# Self-Test: An Antibody Fv Against a Cotton Phosphotransfer Protein

The target is a histidine-containing phosphotransfer protein from Gossypium (cotton); the sequence shown may be one domain of it.

Target sequence: MVGRTEHFVQLINSYCLDVESILAQLASSFDLPEVDFSKLAALAAEVTERSSRIGAEHVRLACVDLMRACEQMQKQKFLLALDWTKTEFTQTQNKLQVLVQMERRIMRLEAKQKI

Starting antibody Fv, with VH and VL each numbered sequentially from 1: VH: QVQLQQSDAELVKPGASVKISCKASGYNFTLFDMHWAKQKPEQGLEWIGYINIYNDKPKYNEKFKGKATLTADKSSSTAYMQLNSLTSEDSAVYFCKRGYLGHWGQGTTLTVSS VL: DIQMTQSPASLSVSVGETVTITCRASENIYEGLAWYQQKQGKSPQLLVYAASKLLDGVPSRFSGSGSGTQYSLKINSLQSEDFGSYYCQHLGTSPRTFGGGTRLEIK

Here is the predicted structure of the unmutated complex.
Amino acid sequence: MVGRTEHFVQLINSYCLDVESILAQLASSFDLPEVDFSKLAALAAEVTERSSRIGAEHVRLACVDLMRACEQMQKQKFLLALDWTKTEFTQTQNKLQVLVQMERRIMRLEAKQKI
Amino acid sequence: QVQLQQSDAELVKPGASVKISCKASGYNFTLFDMHWAKQKPEQGLEWIGYINIYNDKPKYNEKFKGKATLTADKSSSTAYMQLNSLTSEDSAVYFCKRGYLGHWGQGTTLTVSS
Amino acid sequence: DIQMTQSPASLSVSVGETVTITCRASENIYEGLAWYQQKQGKSPQLLVYAASKLLDGVPSRFSGSGSGTQYSLKINSLQSEDFGSYYCQHLGTSPRTFGGGTRLEIK
């Protein structure tokens, strides 16, 4: 069904855009003179939840280290965990884009058959 | 695959300026900061600074403020470092590096000779 | 500025020996330390991050340890491809300085 395939592609694209934005917010918030680890933990938890919903387990697990660094209030550990989370997200994003390309081919083939 | 391709070696005269480029591919360019380092022969590595690609805000090692200017062009996925008022002390290999854990460029050799 | 004191500056050793390289930070860096290997004429390559976490693909004869201000890179049963230069770098407050380096040479 084209509608269900379009919703799947939309969910994947929304996930990728939202996580990119949150990771940028994490980096920007950290560069302030006073680091608000409560805010950073809330942003990391948001990435965790979104990643759980789509089955992005590697990203979810990387965010556990981010939240732990926030609990410990350790800047150096946070920077490394953030870099690791971005790395895992990059790998996941590449895999998800392959799925999006496959689903778009299916939508085009189904649309041709209707005409 | 992640790749950082730096511009070719430069031979310049004292007092000139040079702009070294670092073209990124294989990932979302805005997601990671771009770091720069200097290596003189047999003297080890010095951290110059980084630029936050997302918001275009650089941070510098105080030693390199006024010497280096870090910029980026999102549309071409390219980071730049300009070095001003060159002296023989600026002769070195310069590297770009993605983030803290990421890939290094191949290096750009700068030779400043009278 | 956080000062990174790396020792030794150079070391002449034989294949099969065990080597320890140390970095001392002027203040606590909370395991925010990386170790790099650099072969002659090449870019540095990350070996160890977060003081003790080995990058995938790095041989298990390499290990990192330490906490607070004292950190070490250990190479067990040194191989011929391990000769080159080694650097530590702290990832704390700006500037994120490197250690002075250790040149590891064949005896």
């Amino acid at each position: 069904m084209v509608g269900r395939t379009e919703h799947f592609v939309q969910l994947i694209n929304s996930y990728c855009l939202d996580v990119e934005s949150i990771l940028a917010q994490l980096a920007s918030s950290f560069d302030l003179p006073e680091v608000d680890f409560s805010k950073l933990a809330a942003l990391a938890a948001e990435v965790t939840e979104r990643s759980s919903r789509i089955g992005a387990e590697h990203v979810r697990l990387a965010c556990v280290d981010l939240m732990r660094a926030c609990e410990q209030m350790q800047k150096q550990k946070f920077l490394l965990a953030l870099d690791w989370t971005k790395t895992e997200f990059t790998q996941t994003q590449n895999k998800l884009q392959v799925l999006v390309q496959m689903e778009r081919r299916i939508m085009r083939l189904e649309a041709k058959q209707k005409i | 695959q992640v790749q950082l391709q730096q511009s070719d070696a430069e031979l310049v005269k004292p007092g000139a300026s040079v702009k070294i480029s670092c073209k990124a591919s294989g990932y979302n360019f805005t997601l990671f900061d771009m770091h720069w380092a200097k290596q003189k022969p047999e003297q080890g590595l010095e951290w110059i600074g980084y630029i936050n690609i997302y918001n275009d805000k650089p941070k510098y090692n105080e030693k390199f403020k006024g010497k280096a200017t870090l910029t980026a062009d999102k549309s071409s996925s390219t980071a730049y470092m300009q070095l001003n008022s060159l002296t023989s002390e600026d002769s070195a290999v310069y590297f770009c590096k993605r983030g803290y854990l990421g890939h290094w460029g191949q290096g750009t050799t700068l030779t400043v000779s009278s | 500025d956080i000062q990174m004191t790396q020792s030794p500056a150079s070391l002449s050793v034989s294949v099969g020996e065990t080597v320890t390289i140390t970095c001392r930070a002027s203040e606590n860096i909370y395991e925010g330390l990386a170790w790099y290997q650099q072969k002659q004429g090449k870019s540095p390559q990350l070996l160890v991050y977060a003081a003790s976490k080995l990058l995938d693909g790095v041989p298990s004869r390499f290990s990192g340890s330490g906490s607070g201000t004292q950190y070490s890179l250990k190479i067990n049963s040194l191989q011929s491809e391990d000769f080159g230069s080694y650097y530590c770098q702290h990832l704390g407050t700006s500037p994120r300085t490197f250690g002075g380096g250790t040149r590891l040479e064949i005896k």

Structures and effects on binding alike are computed by a model, and no experiment has confirmed any of them.

## VH loops H1 and H3

Is the VH Asn28Thr/Tyr100Leu mutant predicted to strengthen or weaken binding to the target?

Prediction: it strengthens binding, and both replacements carry forward into the template. Position 28 is in CDR-H1, where Asn28 hydrogen-bonds to target Glu20; Thr28 is modelled bonding to target Gln93 instead. Position 100 is in CDR-H3. Leu100 keeps what Tyr100 had: contact with target Leu79 and Asp83, and a hydrogen bond from its own backbone to Asp83. Elsewhere, VH Phe32 now touches Asp83, and VL Lys53 forms a salt bridge with target Asp65. Leucine is a plausible partner for Leu79 because both are hydrophobic, but the two replacements arrive together, so this mutant cannot say which one matters.

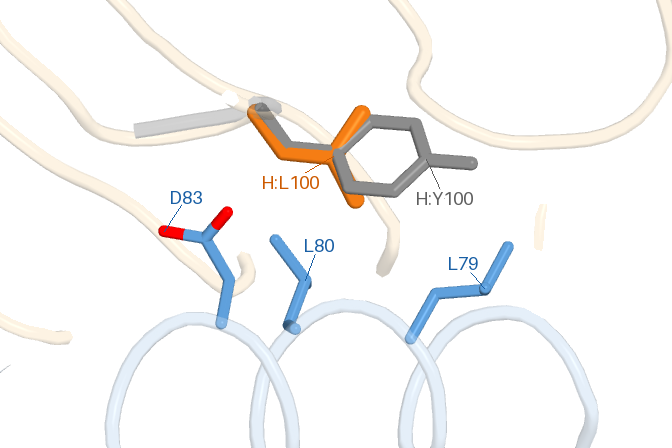
Close-up of VH Tyr100Leu with target Leu79, Leu80 and Asp83; the old side chain is gray, the new one orange and the target's residues blue. Dashes in these pictures mark polar contacts in a single prediction; only those that persist from model to model count as bonds in the text.

## VL loops L1, L2 and L3

Which better describes the VL Tyr30Asp/Leu91Phe mutant: a stronger predicted binder than the template, or a weaker one?

Prediction: a stronger binder, so both replacements join the template. In CDR-L1, Tyr30 lies against target Gln76, while Asp30 makes only marginal contact with Gln76 and Lys77. In CDR-L3, Phe91 holds the same target residue as Leu91 did, Leu80. Two other VL residues, Tyr49 and Leu55, now reach target Trp84. Phenylalanine is larger than leucine and still hydrophobic, which probably suits Leu80, but the credit cannot be divided between the two replacements.

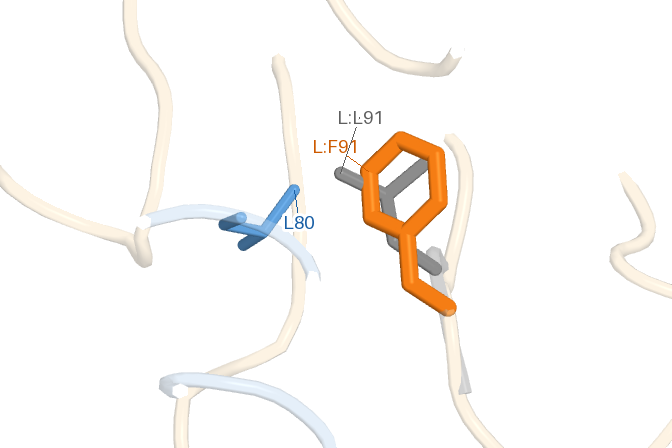
Close-up of VL Leu91Phe with target Leu80.

Say whether VL Gly32Val is predicted to hurt or help the binder's binding to the target.

Prediction: it helps, and Val32 is carried forward. Gly32, in CDR-L1, has only slight contact with target Gln76 and Leu80. Val32 sits firmly against both and adds Lys77. VH Leu101 also gains contact with target Trp84. There is a price: the neighbouring VL Glu31 loses its salt bridge with Lys77. The likely reason for the net gain is that glycine has no side chain, whereas valine offers a compact hydrophobic one.

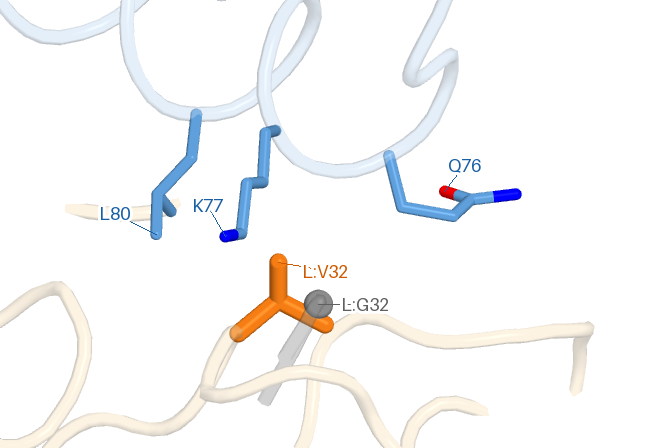
Close-up of VL Gly32Val with target Gln76, Lys77 and Leu80.

Does VL Val32Ile render the binder less effective, by prediction, at binding the target?

Prediction: yes, less effective, so the template keeps Val32. Ile32 still touches target Gln76 and Lys77 but no longer Leu80. Isoleucine is just as hydrophobic in character and only slightly larger, so the extra bulk may be what this spot accommodates poorly.

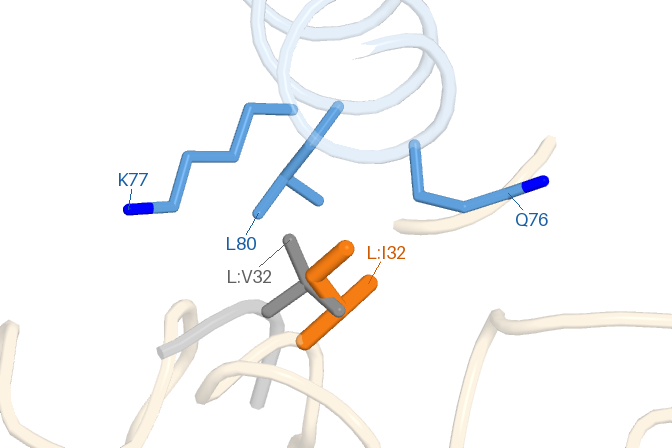
Close-up of VL Val32Ile with target Gln76, Lys77 and Leu80.

Is VL Lys53Asn a predicted upgrade?

Prediction: no, a downgrade; Lys53 stays. This CDR-L2 residue forms a salt bridge with target Asp65 in the template, and Asn53 makes no lasting contact with the target at all. The natural inference is one of charge: lysine is positive and pairs with the negative aspartate, while asparagine is neutral.

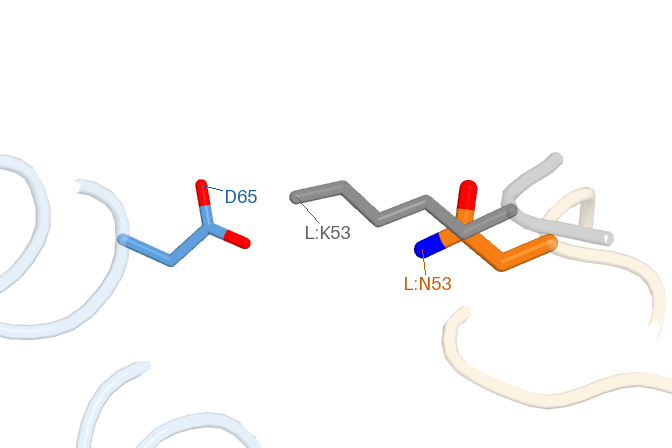
Close-up of VL Lys53Asn with target Asp65.

Is complex formation with the target predicted to be favoured or disfavoured by VL Gly92Tyr?

Prediction: neither; formation is about as favourable as before, and the template is unchanged. Gly92, in CDR-L3, only grazes target Gln76, while Tyr92 rests against it properly. A larger contact therefore appears without any predicted benefit, and the contacts do not show what offsets it.

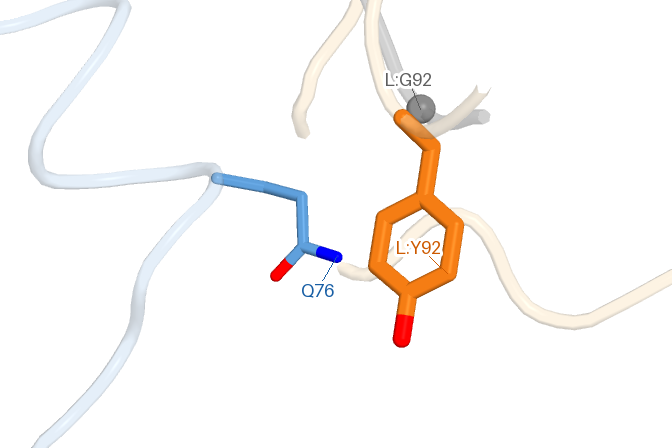
Close-up of VL Gly92Tyr with target Gln76.

## H3 again, with H1 and L1

Is the VH Leu100Tyr mutant predicted to strengthen or weaken binding to the target?

Prediction: it weakens binding by a wide margin, and Leu100 stays. This puts back the starting design's residue, now as a single replacement. Leu100 touches target Leu79, Leu80 and Asp83; Tyr100 keeps Leu79, Asp83 and the backbone hydrogen bond to Asp83, but loses Leu80. Tyrosine is bulkier and carries a polar hydroxyl, which probably makes it a poorer match for a pair of leucines.

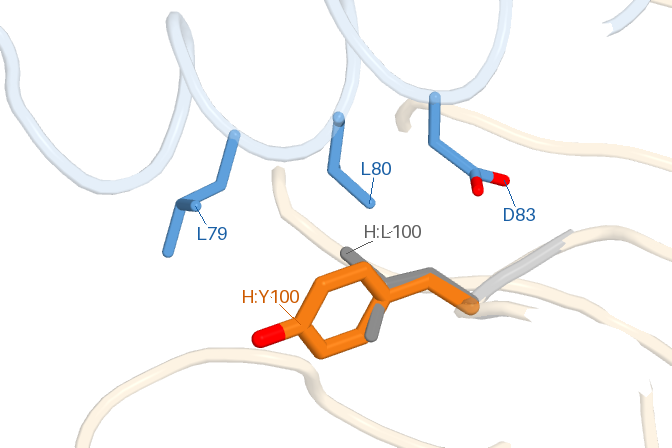
Close-up of VH Leu100Tyr with target Leu79, Leu80 and Asp83.

Which better describes the VH Phe32Tyr/VL Val32Ile mutant: a stronger predicted binder than the template, or a weaker one?

Prediction: a much weaker one, and neither replacement is kept. In CDR-H1, Phe32 lies against target Lys86. Tyr32 keeps that contact and adds side-chain hydrogen bonds to the backbone of Lys86 and Thr87, and another to Thr90. On the VL side, Ile32 again lacks the contact with target Leu80, and VH Leu100 loses Leu80 as well. Ile32 alone gives a smaller predicted loss, so Tyr32, or the combination, seems to add to the damage in spite of its new hydrogen bonds.

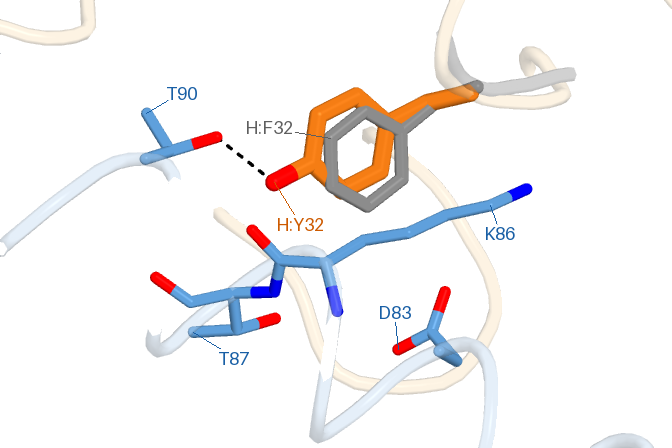
Close-up of VH Phe32Tyr with target Asp83, Lys86, Thr87 and Thr90.

Say whether VH Leu100Lys/Leu101Tyr is predicted to hurt or help the binder's binding to the target.

Prediction: it hurts badly, and both leucines remain in the template. The modelled contacts look unchanged. Lys100 still meets target Leu79, Leu80 and Asp83; Tyr101 still meets Leu80, Asp83 and Trp84; both backbone hydrogen bonds to Asp83 persist. The contact pattern therefore does not explain the loss. One possible reason is that a charged lysine is poorly suited to lying beside leucines, though the share of each replacement is unknown.

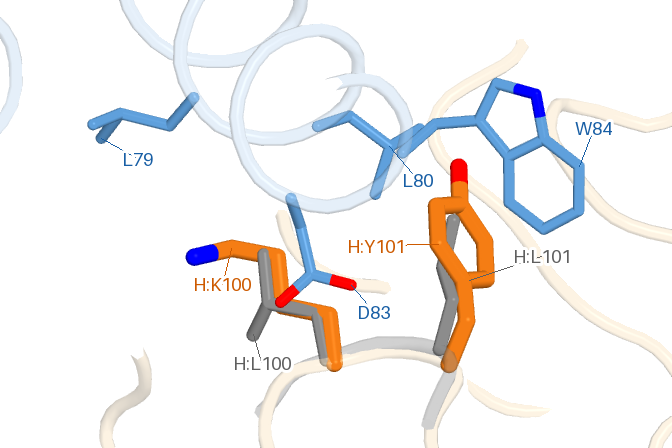
Close-up of VH Leu100Lys and Leu101Tyr with target Leu79, Leu80, Asp83 and Trp84.

Does VH Leu100Ser render the binder less effective, by prediction, at binding the target?

Prediction: yes, far less effective; Leu100 stays. Ser100 retains its contact with target Asp83 and the backbone hydrogen bond there, but gives up both Leu79 and Leu80. Serine is small and polar, so it probably cannot replace the hydrophobic contact that leucine supplies. The surviving backbone bond is evidently not enough by itself.

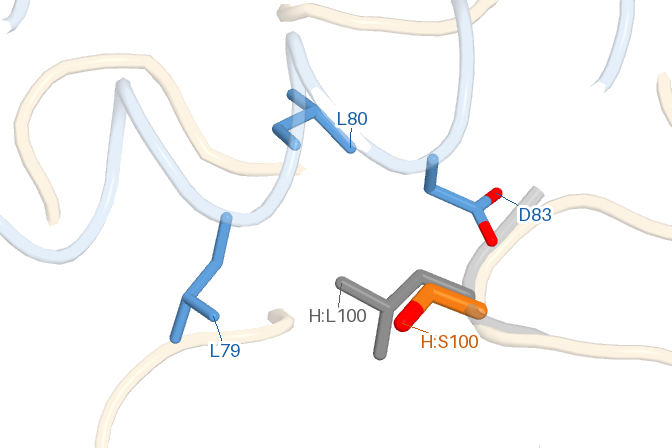
Close-up of VH Leu100Ser with target Leu79, Leu80 and Asp83.

## L1 with L2 and L3

Is VL Val32Ala/Leu55Tyr a predicted upgrade?

Prediction: no, a severe downgrade, and the template keeps Val32 and Leu55. In CDR-L1, Ala32 touches only target Gln76, losing Lys77 and Leu80. In CDR-L2, Tyr55 stays against target Trp84, as Leu55 did. VH Leu101, however, loses its own contact with Trp84. Alanine's smaller side chain plausibly accounts for the lost contacts at position 32, but how much of the drop belongs to Tyr55 cannot be told.

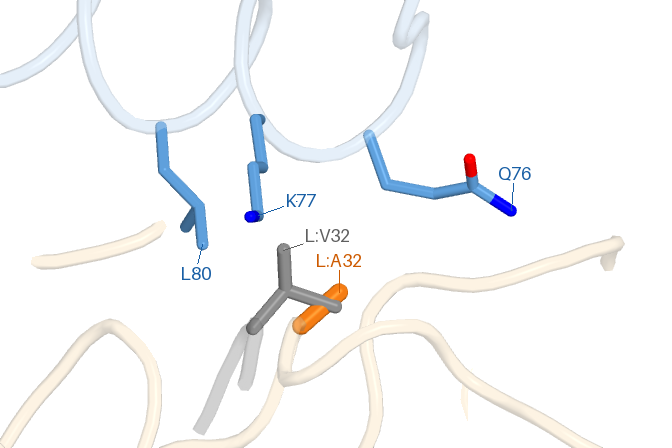
Close-up of VL Val32Ala with target Gln76, Lys77 and Leu80.

Is complex formation with the target predicted to be favoured or disfavoured by VL Val32Leu/Gly92Phe?

Prediction: disfavoured, so neither replacement is adopted. Leu32 touches the same three target residues as Val32: Gln76, Lys77 and Leu80. Phe92 makes no more than the slight contact with Gln76 that Gly92 already had. Nothing in these contacts explains the loss, and the pair cannot be separated.

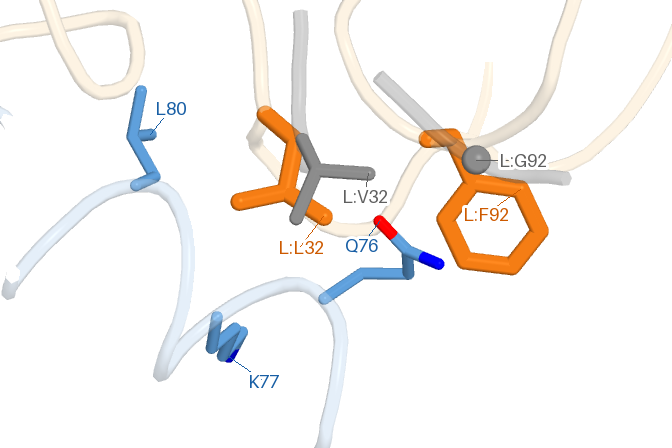
Close-up of VL Val32Leu and Gly92Phe with target Gln76, Lys77 and Leu80.

## H1 and H3, the VL framework and H2

Is the VH Phe32Ser/Leu101Trp mutant predicted to strengthen or weaken binding to the target?

Prediction: it weakens binding drastically, and the template stands. In the template, Phe32 covers target Lys86, while Leu101 touches Leu80, Asp83 and Trp84 and bonds through its backbone to Asp83. For the mutant, the model cannot place the binder reliably, so there are no new contacts to interpret. Serine removes a large aromatic side chain and tryptophan introduces a much bulkier one than leucine; either change, or both, could be responsible.

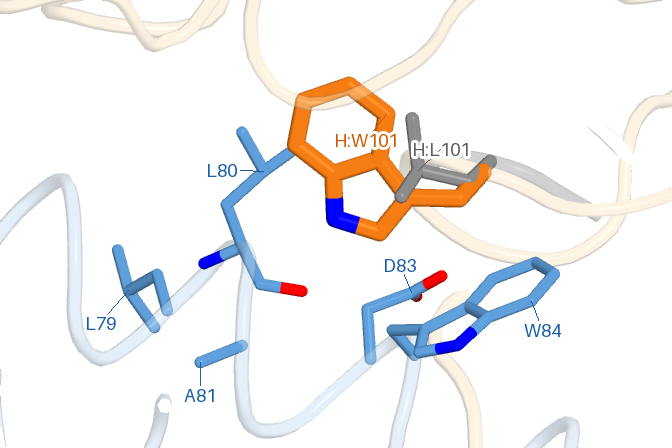
Close-up of VH Leu101Trp, with the mutant laid onto the earlier design's pose, and target Leu79, Leu80, Ala81, Asp83 and Trp84.

Which better describes the VH Thr28Val mutant: a stronger predicted binder than the template, or a weaker one?

Prediction: neither; it binds about equally well, and Thr28 is retained. In the current template Thr28 both touches and hydrogen-bonds to target Glu20. Val28 keeps the touch but not the bond. Valine is close to threonine in size but lacks the hydroxyl, which suggests that this hydrogen bond contributes little to predicted binding.

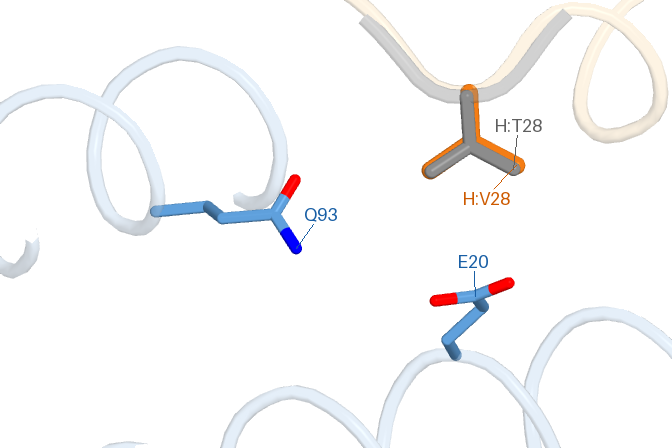
Close-up of VH Thr28Val with target Glu20 and Gln93.

Say whether VL Tyr49Ile is predicted to hurt or help the binder's binding to the target.

Prediction: it hurts, so Tyr49 stays. This framework residue both lies against target Trp84 and hydrogen-bonds to it. Ile49 preserves the first interaction and loses the second. Isoleucine has neither a hydroxyl nor an aromatic ring, and one or both of these probably matter beside tryptophan.

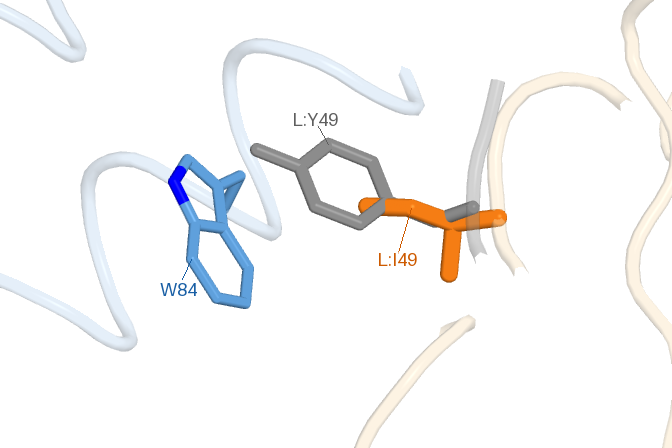
Close-up of VL Tyr49Ile with target Trp84.

Does VH Tyr54Arg render the binder less effective, by prediction, at binding the target?

Prediction: no, more effective, and Arg54 enters the template. Tyr54, in CDR-H2, has no lasting target contact in the template, and Arg54 only brushes target Ala24. So slight a contact does not explain the gain, and its cause stays open.

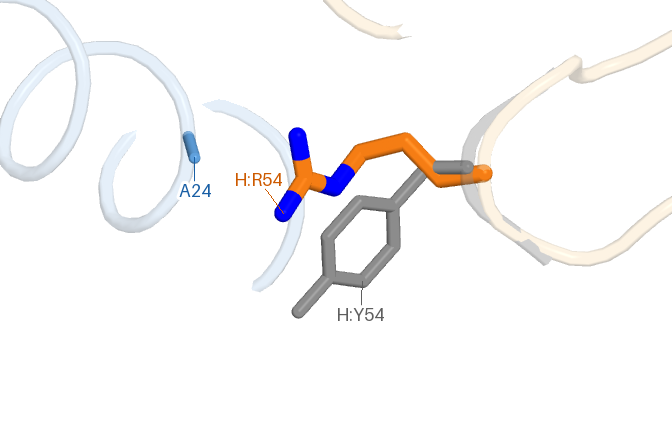
Close-up of VH Tyr54Arg with target Ala24.

## The final design

The last template is the best design overall, and its predicted binding is far stronger than the starting antibody's. It carries VH Asn28Thr, Tyr54Arg and Tyr100Leu, with VL Tyr30Asp, Gly32Val and Leu91Phe.

Final sequence: VH: QVQLQQSDAELVKPGASVKISCKASGYTFTLFDMHWAKQKPEQGLEWIGYINIRNDKPKYNEKFKGKATLTADKSSSTAYMQLNSLTSEDSAVYFCKRGLLGHWGQGTTLTVSS VL: DIQMTQSPASLSVSVGETVTITCRASENIDEVLAWYQQKQGKSPQLLVYAASKLLDGVPSRFSGSGSGTQYSLKINSLQSEDFGSYYCQHFGTSPRTFGGGTRLEIK

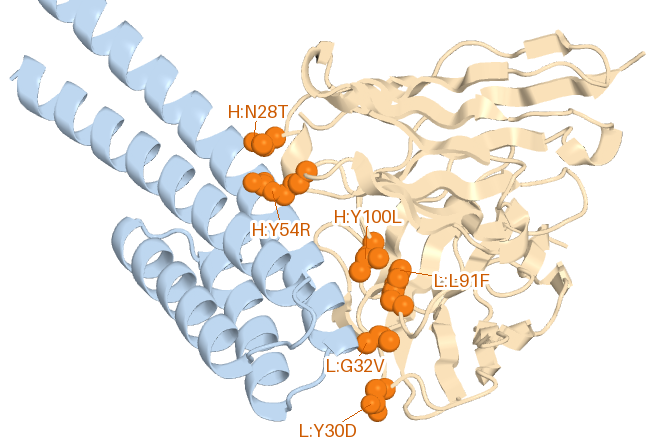
The whole final complex, with the target pale blue, the binder pale orange, and the side chains that differ from the start shown as orange spheres.

## What this target wants from a binder

The predictions favor a hydrophobic centre built on CDR-H3. VH position 100 has the clearest preference: leucine, against target Leu79 and Leu80. Tyrosine and serine each cost a great deal there as single replacements, and lysine fares badly in a pair. Leucine also looks best kept at VH 101, near Leu80 and Trp84, although tyrosine and tryptophan were tried there only alongside other changes.

In CDR-H1, the predictions favor phenylalanine at VH 32, over target Lys86, with the same caution about paired changes. VH 28 is tolerant: threonine and valine serve equally well. In CDR-H2, arginine is preferred to tyrosine at VH 54, for no visible reason.

On VL, position 32 favors valine. Glycine and isoleucine are each predicted to be worse, and alanine and leucine do poorly in pairs. Position 53 calls for a positive charge to meet target Asp65, and position 49 favors tyrosine beside Trp84. Phenylalanine at 91, against Leu80, belongs to a successful pair but is not tested alone. Position 92 gains nothing from a tyrosine.

What to avoid, then, is polar or charged side chains facing the target's leucines, loss of the lysine that meets Asp65, and the assumption that more contacts or hydrogen bonds mean stronger predicted binding.